Interviewer: The target is a GFA family protein from Sphingomonas: MSIDGRCHCGACTVRLPRLPDSVTECNCSLCRATGFRGVYFRSDEIEIAGDFDSYVRSDIGEAFLRNFRCSNCGMATHWEPLTAPPHERMGVNANMLDPTAIAGLPVRHVDGASW

The starting minibinder is: GVSEEEARQFLDDAIFMVGQALAGYGLSVSDSRILRVILDVLDRLGIDVEPYRNKSDDEMREAMLRVLERYISGREFMRLAREIIRELRARQ

Backbone model:
């Protein structure tokens, strides 16, 4: 069954095709600063709508992702590869989803700060 | 050395990070491709990986845990992984 999500203000929305298997918590500096927790899907199976600002990491030598946030409330929403779609993997902020819907999912911890 | 738990965590992180990079460079993401990139990085780091190249994905994953006997910097690993992934992209 599809799962809907939204940013804090509701201006940006996402629709996922199913409940994700887990939530990923990465400790890299960007994820720590924004609160982003990852769930992952192909771009052709999700719907994303809204007005976004974006950020490509400027503190690393070669970035390959564009990170998005709601242009109104600033909430980190998703990221996508810099290449043209379709994407084999996109990240969506699990915090956009109803916390009761994801409360039972295992949490996968990734030591991104070391990579 | 590296404990078995540390080796498993490193491998899990590597699998995640290589998958992210493959997707980021517009390449298909599969367990087999991820594991092949990891083997190629280990080869560049001086680890003899030829006994493992023709194994199944499960056998290859198990073998990697046994060869991860020393600390490998995640940053150094991903620098090499990105080089390998760029070479794969160039062949397409």
């Amino acid at each position: 069954m599809s799962i809907d999500g939204r940013c804090h203000c509701g201006a940006c929305t996402v629709r996922l095709p199913r409940l994700p298997d887990s939530v990923t918590e990465c400790n890299c500096s960007l994820c720590r600063a924004t609160g982003f927790r990852g769930v992952y899907f192909r771009s052709d199976e999700i719907e994303i709508a809204g007005d976004f600002d974006s950020y490509v990491r400027s503190d690393i030598g070669e970035a390959f992702l564009r990170n998005f946030r709601c242009s109104n409330c600033g909430m980190a929403t998703h990221w996508e590869p810099l290449t043209a779609p379709p994407h084999e993997r996109m990240g969506v902020n699990a915090n956009m989803l109803d916390p009761t819907a994801i409360a039972g999912l295992p949490v996968r911890h990734v030591d991104g700060a070391s990579w | 050395g590296v404990s078995e738990e540390e080796a498993r965590q490193f491998l899990d992180d590597a699998i995640f990070m290589v998958g992210q990079a493959l997707a980021g460079y517009g390449l298909s993401v599969s367990d087999s491709r991820i594991l092949r990139v990891i083997l190629d990085v280990l080869d560049r780091l001086g680890i003899d990986v030829e006994p493992y190249r023709n194994k199944s994905d499960d056998e290859m994953r198990e073998a990697m845990l046994r060869v991860l006997e020393r600390y490998i910097s995640g940053r150094e690993f991903m620098r090499l992984a990105r080089e390998i992934i760029r070479e794969l992209r160039a062949r397409q």

Designer: Every structure and outcome here is a computed prediction, with no measurement behind it.

Interviewer: Would you keep the L27K+R75E mutant or drop it?

Designer: Either way; predicted binding hardly shifts, so the starting design remains the template. In the binder's helix 4, Arg75 hydrogen-bonds to the target backbone at Ala113 and Ser114 and rests against Ser114 and Trp115. Glu75 holds none of these contacts, while binder loop position 27 only grazes target Glu88 as leucine or lysine. The contacts don't explain why the loss costs so little.

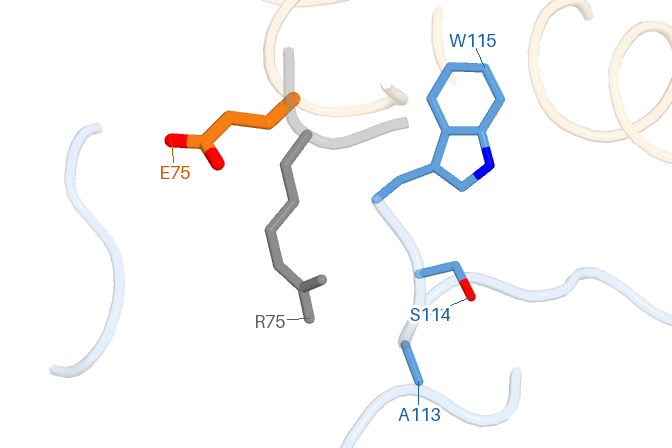
R75E beside target Ala113, Ser114 and Trp115, with the old side chain gray, the new one orange and target residues blue. The close-ups each come from a single predicted structure, whose polar contacts are dashed; only those that persist from model to model count as bonds in the text.

Interviewer: Is binding impaired by Q20I?

Designer: Not at all; it's predicted to be enhanced, and this becomes the template. In helix 1, Gln20 lies against target Trp79 and hydrogen-bonds to Arg89. Isoleucine gives up that bond but touches both Trp79 and target Leu65, suggesting that this patch prefers a nonpolar partner. Binder Asp13 and Tyr25 also gain contact with target Val110 and Phe64, respectively, and binder Val29 gains a backbone hydrogen bond to Glu88.

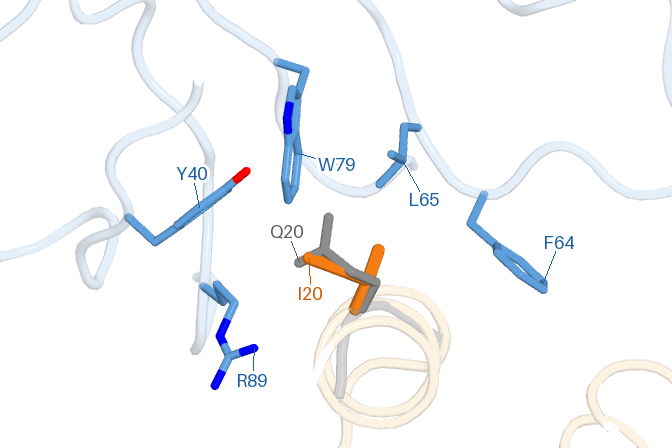
Q20I among target Tyr40, Phe64, Leu65, Trp79 and Arg89.

Interviewer: Is G19R+V29P an improvement over the template?

Designer: No, it's a large predicted step backward, with no reliable placement on the target. Gly19 in helix 1 sits at the edge of target Arg89, so arginine may bring crowding and repulsion. Proline in the loop could disturb Val29's backbone bond to target Glu88. Either change could be responsible.

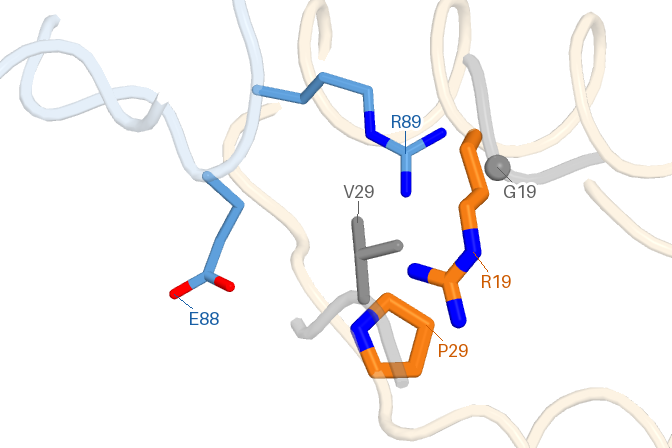
G19R+V29P laid onto the template's pose, near target Glu88 and Arg89.

Interviewer: Would R75W be a step backward for this binder?

Designer: Yes, modelled binding worsens. Tryptophan loses arginine's hydrogen bonds to the target backbone and only brushes Ser114 and Trp115. The mutant carrying Glu75 loses those bonds without penalty, so the trouble may instead be accommodating the bulky ring.

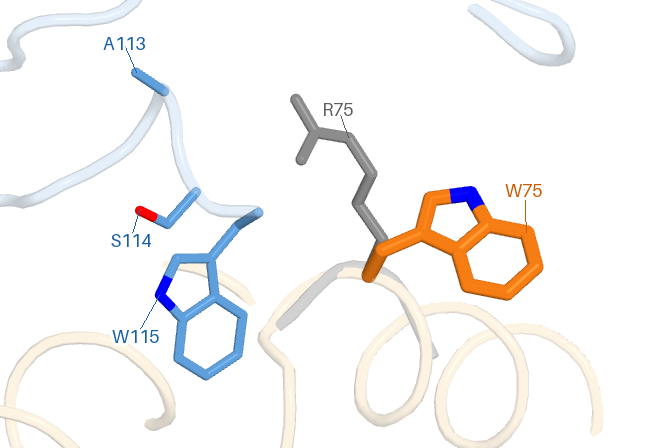
R75W beside target Ala113, Ser114 and Trp115.

Interviewer: How does M78F+R82L compare with the template?

Designer: It's predicted to outperform it, and both helix 4 changes carry forward. Met78 touches target Trp115, whereas Phe78 reaches Phe64 as well. Leu82 makes less contact with Phe64 than Arg82 does, while binder Ala21 now meets that ring and Ile20 meets target Tyr40. A more hydrophobic face plausibly suits these aromatics, though neither change can take the credit alone.

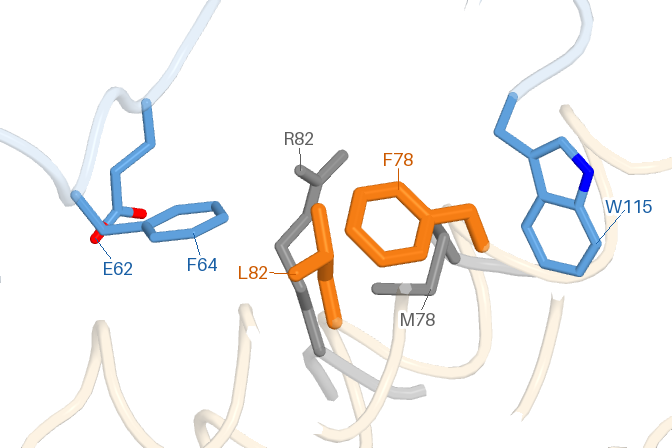
M78F+R82L near target Glu62, Phe64 and Trp115.

Interviewer: How does D13F+Y25R change affinity?

Designer: It's expected to lower it sharply. In helix 1, Phe13 still touches target Val110 and Trp115 and adds Gly112, but forfeits aspartate's hydrogen bond to the Asp111 backbone. Arg25 trades tyrosine's hydrogen bond with target Glu62 for a salt bridge and leaves Phe64. Binder Gln9 and Phe16 lose contacts too, and new ones at Ala23 apparently don't compensate.

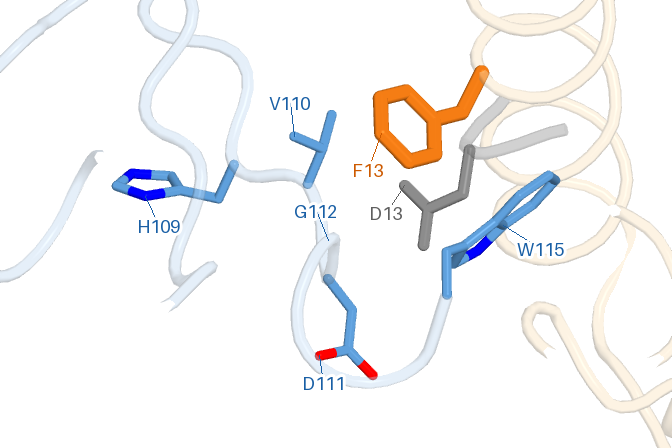
D13F beside target Val110, Asp111, Gly112 and Trp115.

Interviewer: Would you keep Y25F+F78T or drop it?

Designer: Drop it; predicted binding suffers badly. Phe25 stays against target Glu62 and Phe64 but lacks the hydroxyl that bonds to Glu62. Thr78 adds a hydrogen bond to the target's Trp115 backbone yet no longer reaches Phe64, and binder Asp13 loses its bond to Asp111. The missing hydroxyl and the missing ring could both matter.

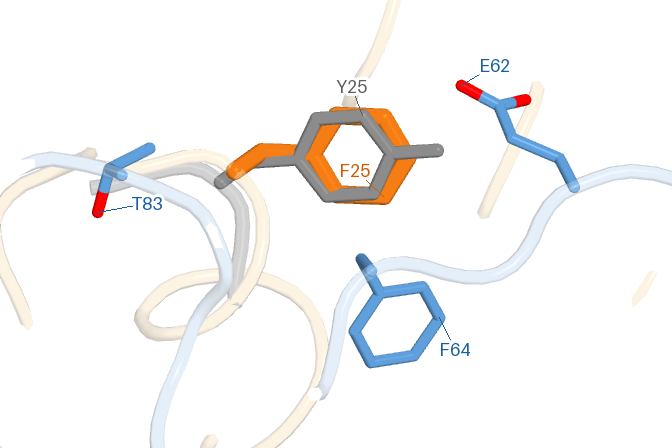
Y25F near target Glu62, Phe64 and Thr83.

Interviewer: Is binding impaired by A14P?

Designer: Yes, severely in the prediction, which finds no dependable bound arrangement. Ala14 nestles against target Trp115 from within helix 1. Proline lacks the backbone hydrogen that a helix needs, so it probably distorts the segment carrying much of the interface.

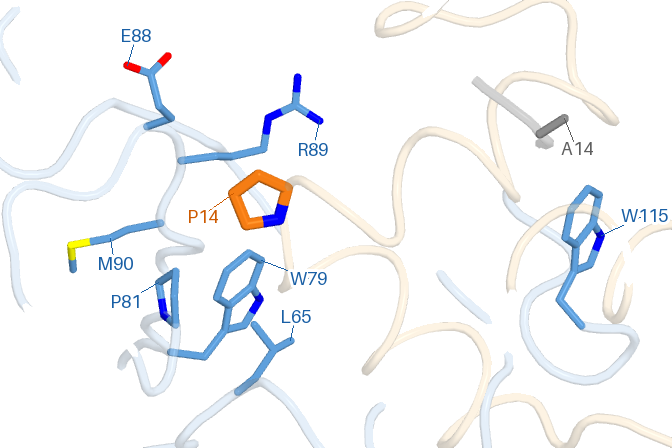
A14P laid onto the template's pose, with target residues including Trp79, Arg89 and Trp115.

Interviewer: Is A23M+L27T an improvement over the template?

Designer: No, it's computed to be a big step backward. Ala23 in helix 1 touches target Arg89, and methionine extends to Trp79 and Pro81 too. In the binder's loop, however, Thr27 loses leucine's faint contact with target Glu88, and Val29 stops resting against that residue. The extra bulk may displace the loop, or the threonine may reshape it.

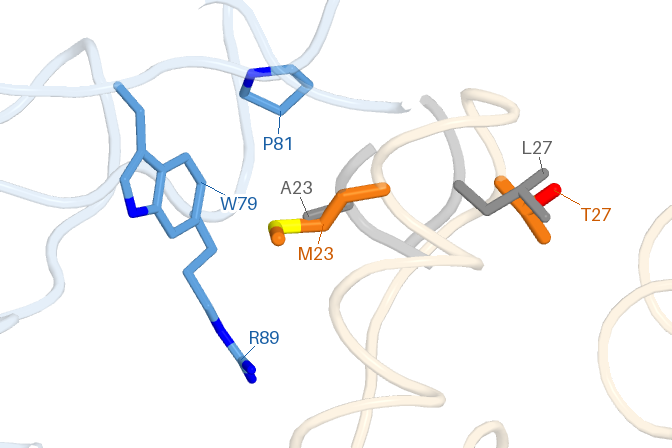
A23M+L27T near target Trp79, Pro81 and Arg89.

Interviewer: Would A21Y+R86N be a step backward?

Designer: Yes, predicted binding worsens greatly. Tyr21 in helix 1 keeps alanine's contact with target Phe64 and reaches Trp115, but binder Phe10 and Asp13 lose that tryptophan. Asn86 in helix 4 cannot make arginine's salt bridge to target Glu62, and Tyr25's hydrogen bond there disappears too. Crowding and a poorly paired Glu62 are both plausible causes.

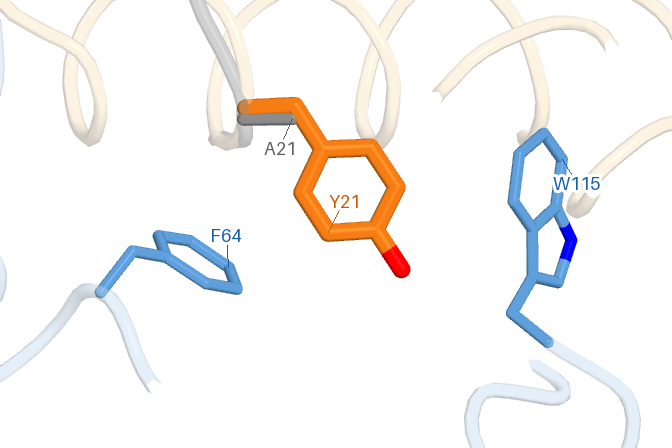
A21Y beside target Phe64 and Trp115.

Interviewer: Evaluate R75A+R86M against the template.

Designer: It's predicted to underperform. Ala75 retains the backbone-to-backbone bond with target Ser114 but loses the bond to Ala113, and Met86 only skims target Glu62. Since position 75 can shed its contacts without penalty, I suspect the lost salt bridge, though this mutant doesn't isolate it.

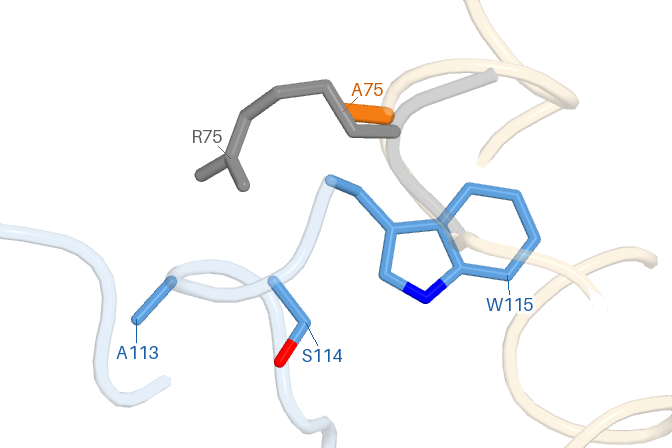
R75A beside target Ala113, Ser114 and Trp115.

Interviewer: What does F16R do to affinity?

Designer: It lowers predicted affinity steeply. Phe16 in helix 1 lies across target Thr24, Tyr40 and Val110. Arginine keeps only Val110 of those and presses its positive charge close to target Arg108, so repulsion probably compounds the lost packing. Binder Asp13 also loses its bond to Asp111, and Ile20 its contact with Tyr40.

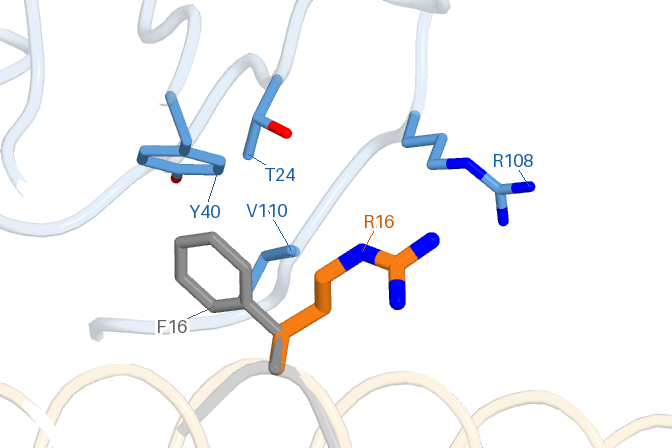
F16R among target Thr24, Tyr40, Arg108 and Val110.

Interviewer: Would you keep Y25E or drop it?

Designer: Drop it; modelled binding suffers heavily. Tyrosine's hydrogen bond to target Glu62 and its packing against Glu62 and Phe64 all vanish, leaving a glancing contact with Thr83. Glutamate offers no ring and is probably repelled by Glu62.

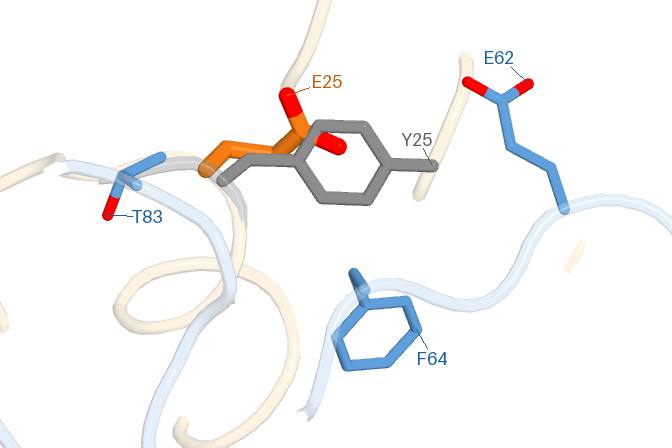
Y25E near target Glu62, Phe64 and Thr83.

Interviewer: Is binding impaired by Q9F+G19P?

Designer: Yes, it's predicted to be strongly impaired. Phe9 leans on target His109 but cannot make glutamine's hydrogen bond to its backbone. Pro19 meets target Arg89 more fully than glycine does, yet binder Phe10, Ile20 and Ala23 all lose contacts, despite gains elsewhere. That fits proline distorting helix 1, though the lost bond may contribute.

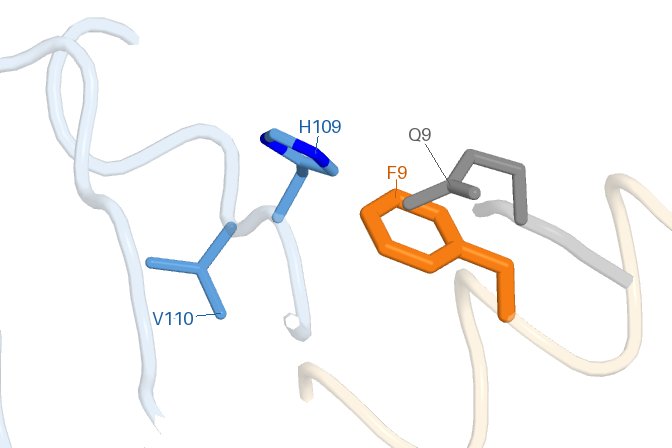
Q9F beside target His109 and Val110.

Interviewer: Is L35Y+L65R an improvement over the template?

Designer: Yes, a predicted improvement, and it becomes the template. These binder positions, in helices 2 and 3, make no lasting contact with the target before or after. Binder Asp13 gains contact with target Asp111, but that hardly explains the result. An indirect effect on the binder's fold is possible.

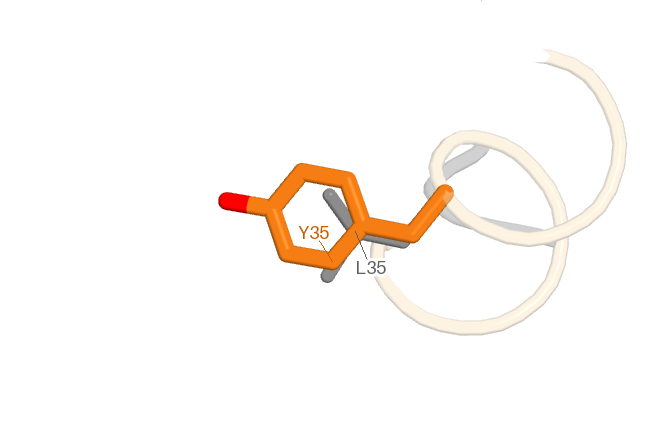
L35Y, with no target residue close enough to be drawn.

Interviewer: Would G24S+G74A be a step backward?

Designer: Yes, computed binding worsens. Both glycines only skirt the target, whereas Ser24 in helix 1 presses on target Phe64, and Ala74 in helix 4 on Ser114 and Trp115. Meanwhile, binder Ala21 loses Phe64, and Val29 and Arg75 lose their backbone bonds to Glu88 and Ser114. Even small side chains may wedge the surfaces apart.

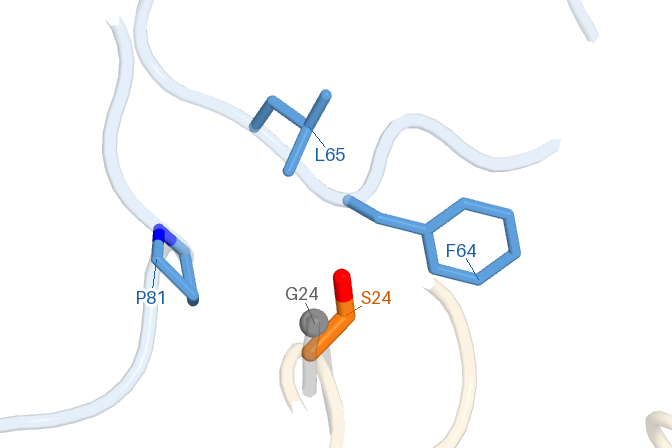
G24S near target Phe64, Leu65 and Pro81.

Interviewer: How does G24W+R75F compare with the template?

Designer: It's predicted to fall far short, with no trustworthy docked structure. Binder Gly24 lies close to target Phe64, Leu65 and Pro81 through Thr83, probably leaving no room for tryptophan. Phe75 also replaces an arginine that bonds to the target backbone, so the blame can't be assigned to one change.

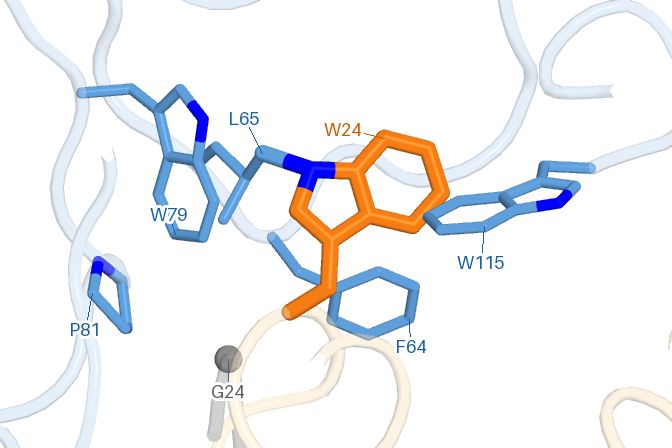
G24W laid onto the template's pose, with target Phe64, Leu65, Trp79, Pro81 and Trp115.

Interviewer: Which design comes out best overall?

Designer: The one carrying Q20I+L35Y+L65R+M78F+R82L, whose interface is confidently modelled and predicted to be far better than the starting one: GVSEEEARQFLDDAIFMVGIALAGYGLSVSDSRIYRVILDVLDRLGIDVEPYRNKSDDEMREAMRRVLERYISGREFFRLALEIIRELRARQ

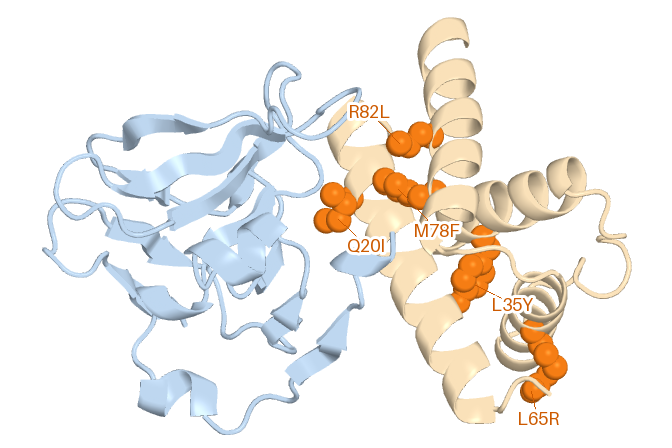
The whole final complex, with the target pale blue, the binder pale orange and side chains that differ from the start as orange spheres.

Interviewer: What does this target want from a binder?

Designer: The predictions favor a largely hydrophobic face on helices 1 and 4. Binder Phe10, Ala14, Met17, Phe77 and Phe78 gather around target Trp115. An aromatic at binder position 16 covers target Thr24, Tyr40 and Val110, and a branched nonpolar residue at 20 suits target Phe64, Leu65 and Trp79.

They also favor specific polar partners: binder Tyr25 and Arg86 for target Glu62, and binder Gln9 and Asp13 for the target backbone at His109 and Asp111. Binder Arg75 bonds to the target backbone too; glutamate appears tolerated there, but tryptophan scores worse.

Finally, they favor keeping binder positions 19, 21, 23, 24 and 74 small, although that evidence comes from paired changes. They argue against proline in helix 1, positive charge beside target Arg108, negative charge beside target Glu62, and bulk that adds one contact at the expense of its neighbors.